# Fitting a nanobody to a helical face of a DUF4142 protein

A surface made of helices poses an awkward chemical problem. Its backbone hydrogen bonds are largely spoken for, so a binder has to work with side chains. At this site on the DUF4142 domain-containing protein from Asticcacaulis, aromatic rings lay beside glutamates, and a nanobody had to cover the greasy parts without leaving buried charges unpaired. All structures and binding outcomes here were computed, not measured.

Target sequence: MFMSPHNLTALLSNALPFPAAHKFNRSLTGAQFAARASMLNGCAIKLHRLAIERSSRAEVRDYARQMAEAHIWTAEALLTSVQSTHLHVELYQQPDDRHHRRLEALNLVALPDFDYDYIDAQNRLYMELIVLSEQYIETGADKALAFFATNTLSYLSHHLQQFAPLAGADCQ

Starting nanobody: QVQLVESGGGLVRTGGSLRLSCAASGSISGIGGFKWYRQAPGLQREWIATIPRYGPIFYASSVEGRFTGSRENEETVYLYLNNLEPEDTAVYYCEVRDSESFESYWGQGTQVTVSS

Backbone model:
Amino acid sequence: MFMSPHNLTALLSNALPFPAAHKFNRSLTGAQFAARASMLNGCAIKLHRLAIERSSRAEVRDYARQMAEAHIWTAEALLTSVQSTHLHVELYQQPDDRHHRRLEALNLVALPDFDYDYIDAQNRLYMELIVLSEQYIETGADKALAFFATNTLSYLSHHLQQFAPLAGADCQ
Amino acid sequence: QVQLVESGGGLVRTGGSLRLSCAASGSISGIGGFKWYRQAPGLQREWIATIPRYGPIFYASSVEGRFTGSRENEETVYLYLNNLEPEDTAVYYCEVRDSESFESYWGQGTQVTVSS
């Protein structure tokens, strides 16, 4: 009858995915922001593609399709924003080791739990992008990248509220 | 094969507003979004906005806060140009890219002229 306990409550009530001390004590260069945003966006694409293949619920697959498409376009917008600056940065979309292991673990989750763990993984990833974007908006020097970060922050913050119904209901 | 038609350009005074539209026709099922560009005489084409089917709308810093993109439906997008300045005088183009072939399709453009 209840929402699955697959960390949804922990995501909503307990903490941001980044330690506060890290967030408050460090400025980001445009290159650092762009590289990390590109990697996290690539992780999002892979995550949503996994749900397209694994979820047994059509509404979850449809959601994941839309989100994968949104992140593909976000990756292109990031590249365009970098190109409007004088920054020299390589934009890799490959997950780092930590995110790769998270994706592999999600791929092994049994189907009754998959949708909950998928939304939990998405929400953790989106919190990473939100914190990264907030940090760059506060401390960053490149106007084009700050606007990119602002639009990303606004979009993802809105989206966190919409995820609970898809994670959710164990109710029939 | 996709055809694009931009419209809504014209002559306006400084501080004025226009609404541009881009309408796609043909094989539009593979269109994931629209991009707006502009080209002033003697200058390179400048990206100004990206309007994906899903996700946030992105703007060039030169137009952020003044221009607003919106989605009407899967085949039509708008670009609202507010607080226009003479520097905004250009031919405005839309582009779509097929999500499978990555082929780009362009419209013929619509002229925007901002007088002082």

Numbering runs sequentially along each chain rather than by an antibody scheme, and all swaps are in the binder.

In the starting model, binder K35, T50 and P52 gathered around target W73, which also made a hydrogen bond to the backbone of binder G32. Binder K35 and R97 formed salt bridges with target E76, as binder R53 did with target E69. In CDR2, Y54, P56 and F58 lay across the helices. From the framework, W47 met target T80, while S61 and E64 rested against target F147.

## P52F/R53S/Y54E/G55E

This design rewrote a stretch of CDR2. P52 had rested on target W73, R53 had paired with target E69, Y54 had covered target Q66 and E69, and G55 had grazed target A70 and Y155. Given these swaps, predicted binding dropped steeply.

No reliable pose emerged, and the starting design stayed. Removing a positive charge and adding acids near target E69 could have caused repulsion, though no single swap could be blamed.

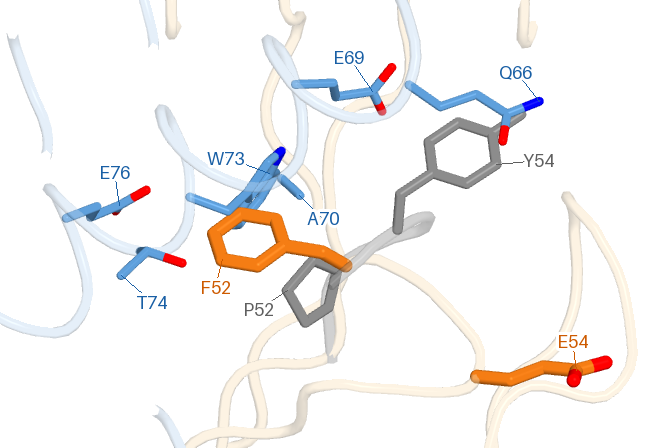
P52F and Y54E overlaid on the earlier pose near target Q66, E69 and W73, with old side chains gray, new ones orange and target residues blue. In every panel, a dashed line is a polar contact in that particular model; the description keeps to bonds found in a majority of the models.

## Y54L/F58I

Branched aliphatic side chains replaced CDR2 rings: Y54, which lay on target Q66 and E69, and F58, which sat among target T74, A77, F148 and N151. Binding after these swaps was predicted to be greatly reduced.

The binder could not be placed with confidence. Leucine and isoleucine are hydrophobic but lack a ring's flat face, which may have mattered at either position.

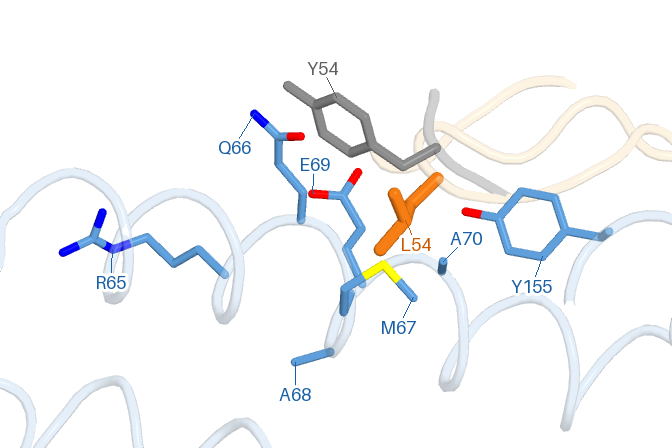
Y54L overlaid on the earlier pose, with target Q66, E69, A70 and Y155.

## G30S/S99G

CDR1 lost a glycine and CDR3 gained one, at positions that had no consistent contact with the target. In the prediction, the pair pushed binding sharply upward, and this became the best design so far.

Neither new residue engaged the target steadily, but contacts appeared elsewhere: binder Y54 reached target A70, binder S61 met target A144, and binder R97 leaned on target W73. Glycine permits backbone angles that other residues resist, so the loops may have settled differently. That explanation was indirect, and the swaps were never separated.

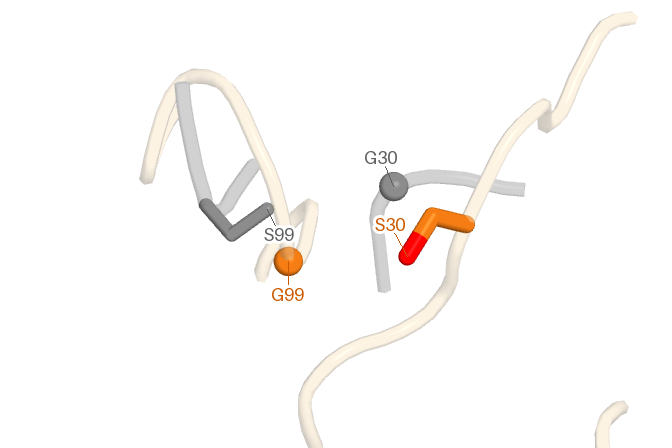
G30S and S99G, with the old binder overlaid on the new pose and no target residue near enough to draw.

## Y54F

On the G30S/S99G background, this swap removed only the hydroxyl of Y54, which now touched target Q66, E69 and A70. The outcome was a strongly destabilized complex in the model.

Phenylalanine stayed against target Q66 and E69 but lost A70. The hydroxyl may have helped seat the ring on this partly polar patch, although so small a change in contacts hardly explained so large a penalty.

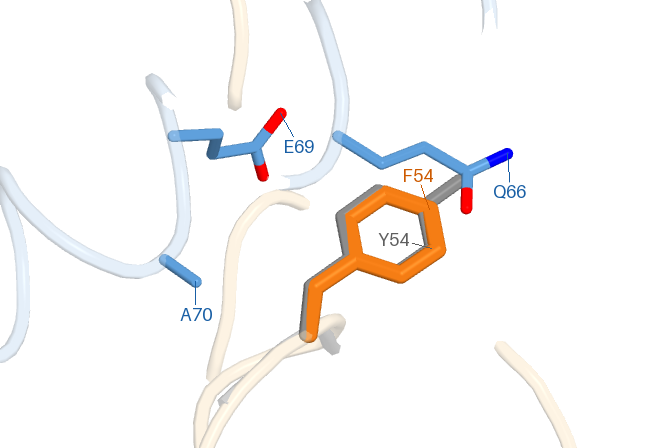
Y54F beside target Q66, E69 and A70.

## G32D/Y54Q

Aspartate replaced G32 in CDR1, whose backbone bonded to target W73, and glutamine replaced Y54 over target Q66, E69 and A70. With these swaps, computed binding fell far below that of the best design so far.

There was no trustworthy pose to inspect. Glutamine offered polarity without a ring, and aspartate may have brought negative charge too near target E69, so either could have contributed.

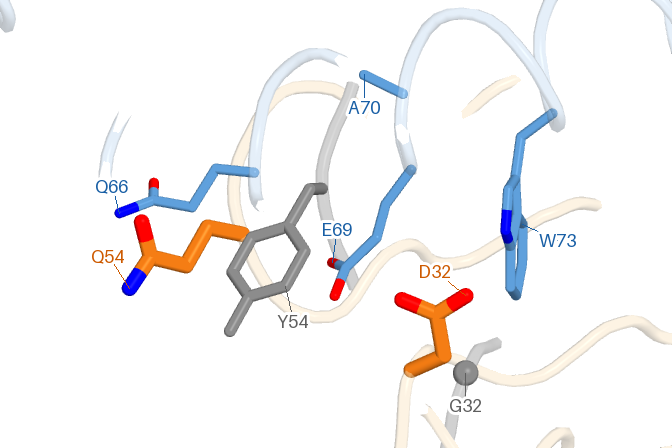
G32D and Y54Q with target Q66, E69, A70 and W73.

## Y54L

Here leucine alone replaced the tyrosine lying on target Q66, E69 and A70. Expected binding after the swap was much reduced.

The model found no dependable placement, this time with binder F58 intact. Taken with Y54F, the result suggested that neither hydrophobicity nor a bare ring was sufficient, and that the patch suited tyrosine's combination of flat face and polar tip.

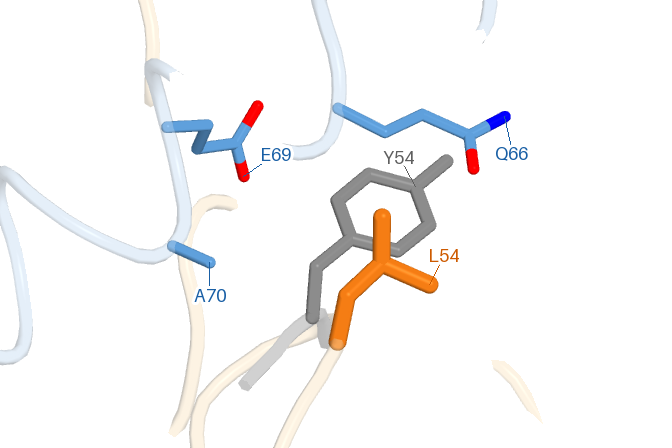
Y54L superimposed on the earlier pose beside target Q66, E69 and A70.

## P56L

Leucine took the place of P56, a CDR2 residue nestled against target N151 and Y155. Basically, the swap drove predicted binding far downward.

No convincing complex remained. Proline both restrains the backbone and presents a compact nonpolar surface, so a longer, more mobile leucine may have loosened the loop or crowded the target helix.

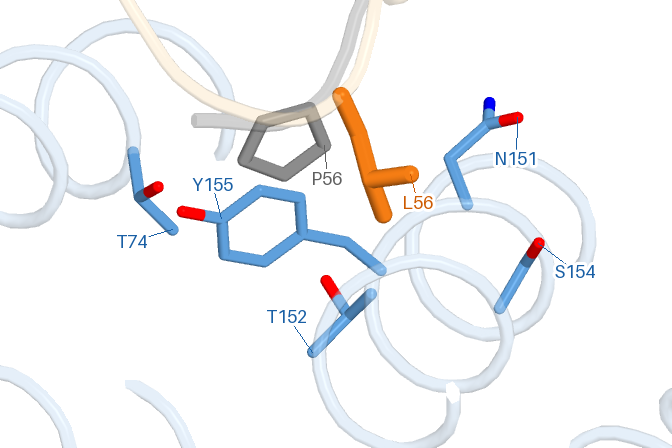
P56L overlaid on the earlier pose near target T74, N151, T152 and Y155.

## G33S/F34M

These neighbouring CDR1 swaps changed residues that had only brushed target W73. Their modelled effect was to destabilize the complex severely.

The binder adopted a different pose. S33 hydrogen-bonded to target Y116 and D120 and lay against the Y116 ring, while M34 had no lasting contact. The original residues may have supported the shape of CDR1 despite touching so little, and hydrogen bonds at another site did not compensate.

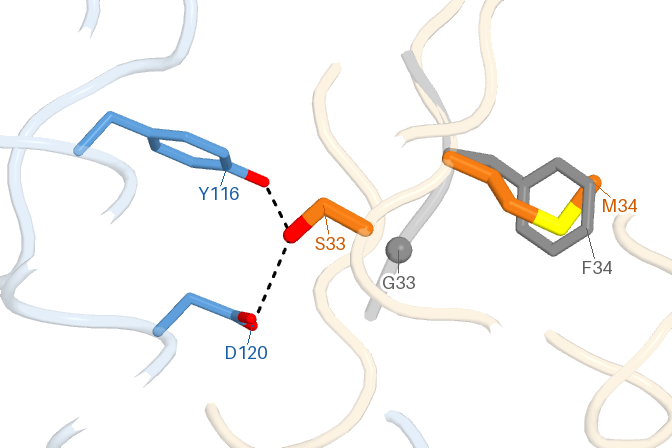
G33S and F34M with target Y116 and D120, the old binder overlaid on the new pose.

## G32I/T50R/Y59F/R97M

This design altered all three CDRs. G32, T50 and R97 had each contacted target W73, R97 had also paired with target E76, and Y59 had skimmed target N151. Given the set, predicted binding dropped, and the G30S/S99G design remained the best so far.

The pose shifted. I32 kept the backbone bond to target W73 and pressed against target E69, I72 and W73. R50 lay on target W73 and A77, with a salt bridge to target E76 and a hydrogen bond to target T80. M97 covered target I72, W73 and E76, and F59 grazed target F147.

Elsewhere, binder P52 and F58 gained target Y155, and binder P56 gained target H158. However, binder Y54 lost target A70, and binder F58 lost target T74 and A77. Unseating those rings may have cost more than the new contacts returned.

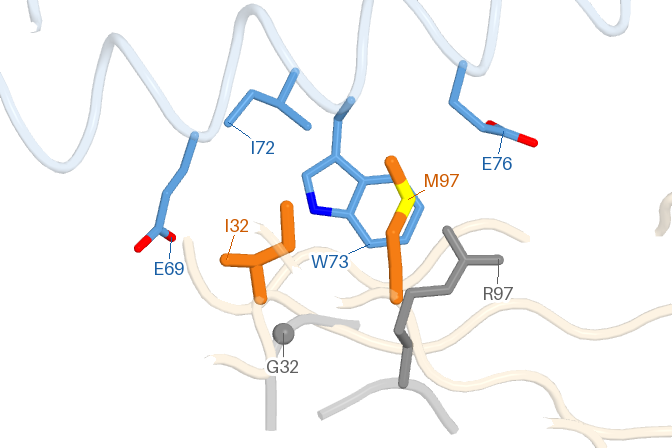
G32I and R97M with target E69, I72, W73 and E76.

## R53N

Asparagine replaced the CDR2 arginine that lay along target E69 and formed a salt bridge with it. Binding after this swap was computed to be far weaker.

The nanobody docked differently, with N53 just reaching target L16. Short, neutral asparagine could reproduce neither arginine's reach nor its charge, which suggested that the ion pair had helped hold CDR2 in register.

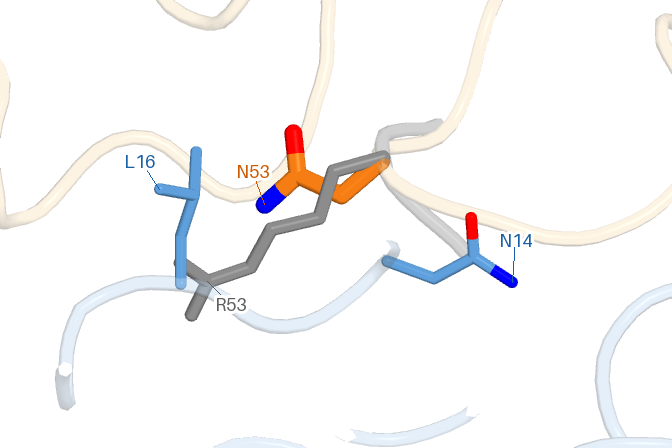
R53N near target N14 and L16, the old binder overlaid on the new pose.

## G55P

Proline went into CDR2 at G55, which had made only glancing contact with target A70 and Y155. The swap sent expected binding steeply downward.

No pose was credible. Since there was little contact to lose, the likelier cause was the backbone: proline's ring may have forbidden the turn that positioned binder Y54 and P56.

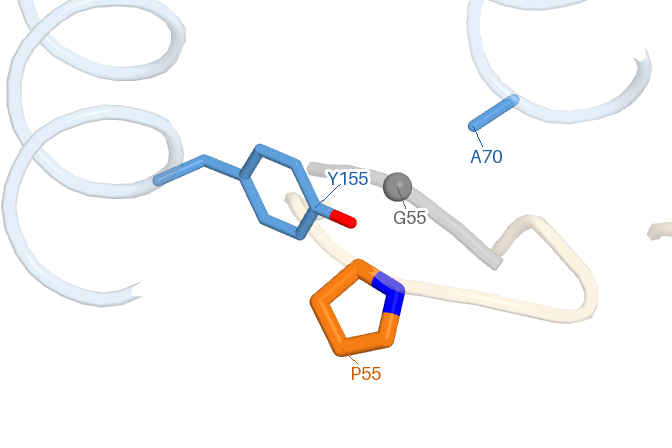
G55P overlaid on the earlier pose beside target A70 and Y155.

## Y54F/G55R

This design took the hydroxyl from Y54, over target Q66, E69 and A70, and put arginine at G55, near target A70 and Y155. The predicted outcome was a much less stable complex.

The binder moved, with F54 on target N123, R124 and M127 and R55 on target Y116 and I119. Y54F alone had already carried a large predicted penalty, so the arginine's share was unclear.

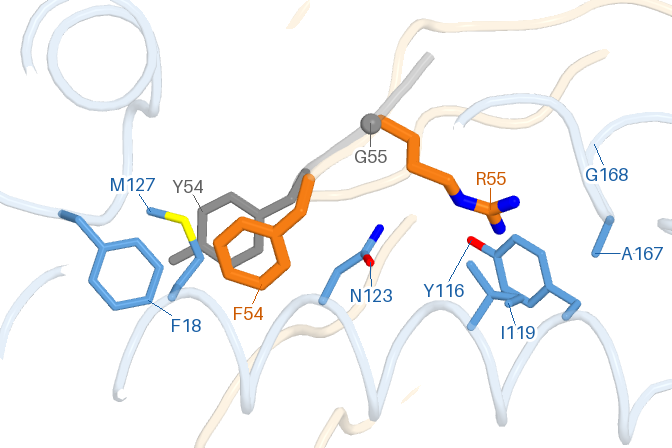
Y54F and G55R near target Y116, I119, N123 and M127, the old binder overlaid on the new pose.

## G55D/R97K

Aspartate replaced G55, at the edge of target A70 and Y155. In CDR3, lysine replaced R97, which had rested on target W73 and paired with target E76. With both swaps, modelled binding fell sharply.

The placement was too uncertain to read. Lysine kept the charge but lacked the flat guanidinium group that suits a tryptophan, while aspartate may have strained the CDR2 turn. Their effects could not be disentangled.

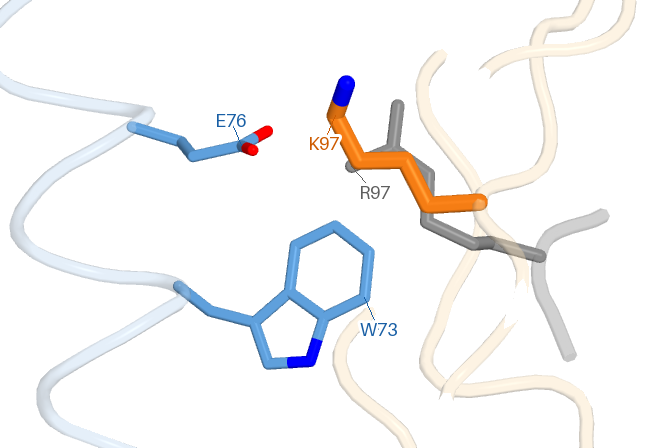
R97K beside target W73 and E76.

## G32S

Still on the G30S/S99G background, serine replaced the CDR1 glycine whose backbone bonded to target W73. Binding after the swap was predicted to improve, making this the best design so far.

S32 hydrogen-bonded to target E69 and W73 and also rested against the tryptophan. A small, neutral hydroxyl side chain plausibly fitted between acid and ring without displacing anything. Aspartate and isoleucine had appeared here only alongside other swaps, so they offered no clean comparison.

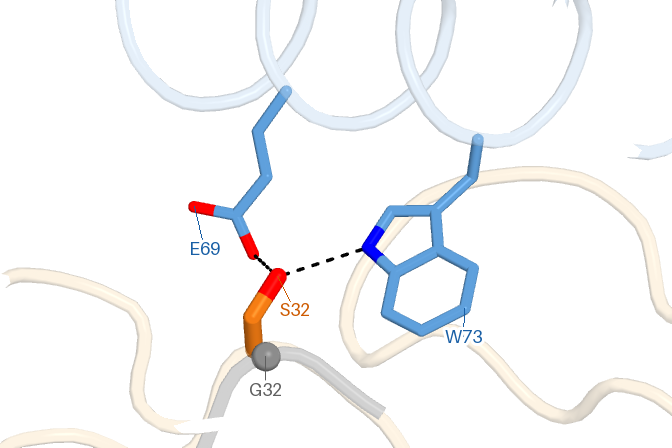
G32S beside target E69 and W73.

## I57N/D98E/S101T/F102G

With G32S carried forward, this design changed I57 in CDR2, which had lightly touched target N151, and three CDR3 residues with no persistent target contact. The computed effect was to stabilize the complex, and the swaps were kept.

N57 still only grazed target N151, and binder E98, T101 and G102 made no steady contact, so the interface did not explain the gain. A change in the loops' preferred shapes was possible, but no individual swap could take the credit.

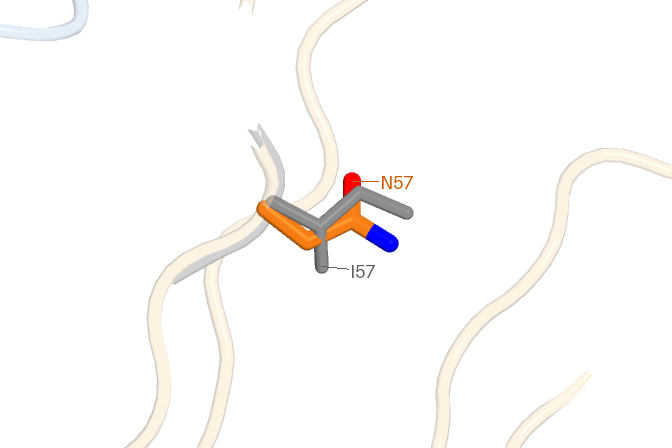
I57N, with no target residue near enough to draw.

## What this target wants from a binder

The best design overall carried G30S/G32S/I57N/D98E/S99G/S101T/F102G. It was predicted to bind far better than the start, with a confidently modelled interface.

Final nanobody: QVQLVESGGGLVRTGGSLRLSCAASGSISSISGFKWYRQAPGLQREWIATIPRYGPNFYASSVEGRFTGSRENEETVYLYLNNLEPEDTAVYYCEVREGETGESYWGQGTQVTVSS

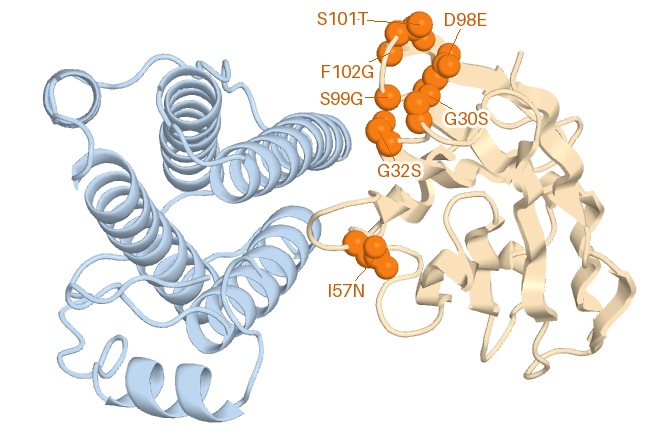
The whole final complex, with the target pale blue, the binder pale orange and side chains that differ from the start as orange spheres.

The predictions favored enclosing target W73 with binder S32, K35, T50, P52 and R97. Serine was preferred to glycine at 32, and it kept its packing and backbone bond to the tryptophan in the final model, though not its bond to target E69. The target's acids were met by long, positive side chains: binder R53 for E69, and binder K35 and R97 for E76. Of these, only R53 was tested alone.

In CDR2, the predictions favored tyrosine at 54 over target Q66, E69 and A70, glycine at 55, and proline at 56 against target Y155. The best design also kept aromatic F58 among target T74, A77, F148 and N151. Framework W47, S61 and E64, never varied, extended the interface over target T80, A144 and F147.

The changes to avoid, by these predictions, were trading away the charge and reach of binder R53, replacing Y54 even with phenylalanine, or disturbing G55, P56 or the G33/F34 pair. What they favored was an intact binder segment from P52 to P56, a small polar side chain at 32, and variation at loop positions around the edge of the interface.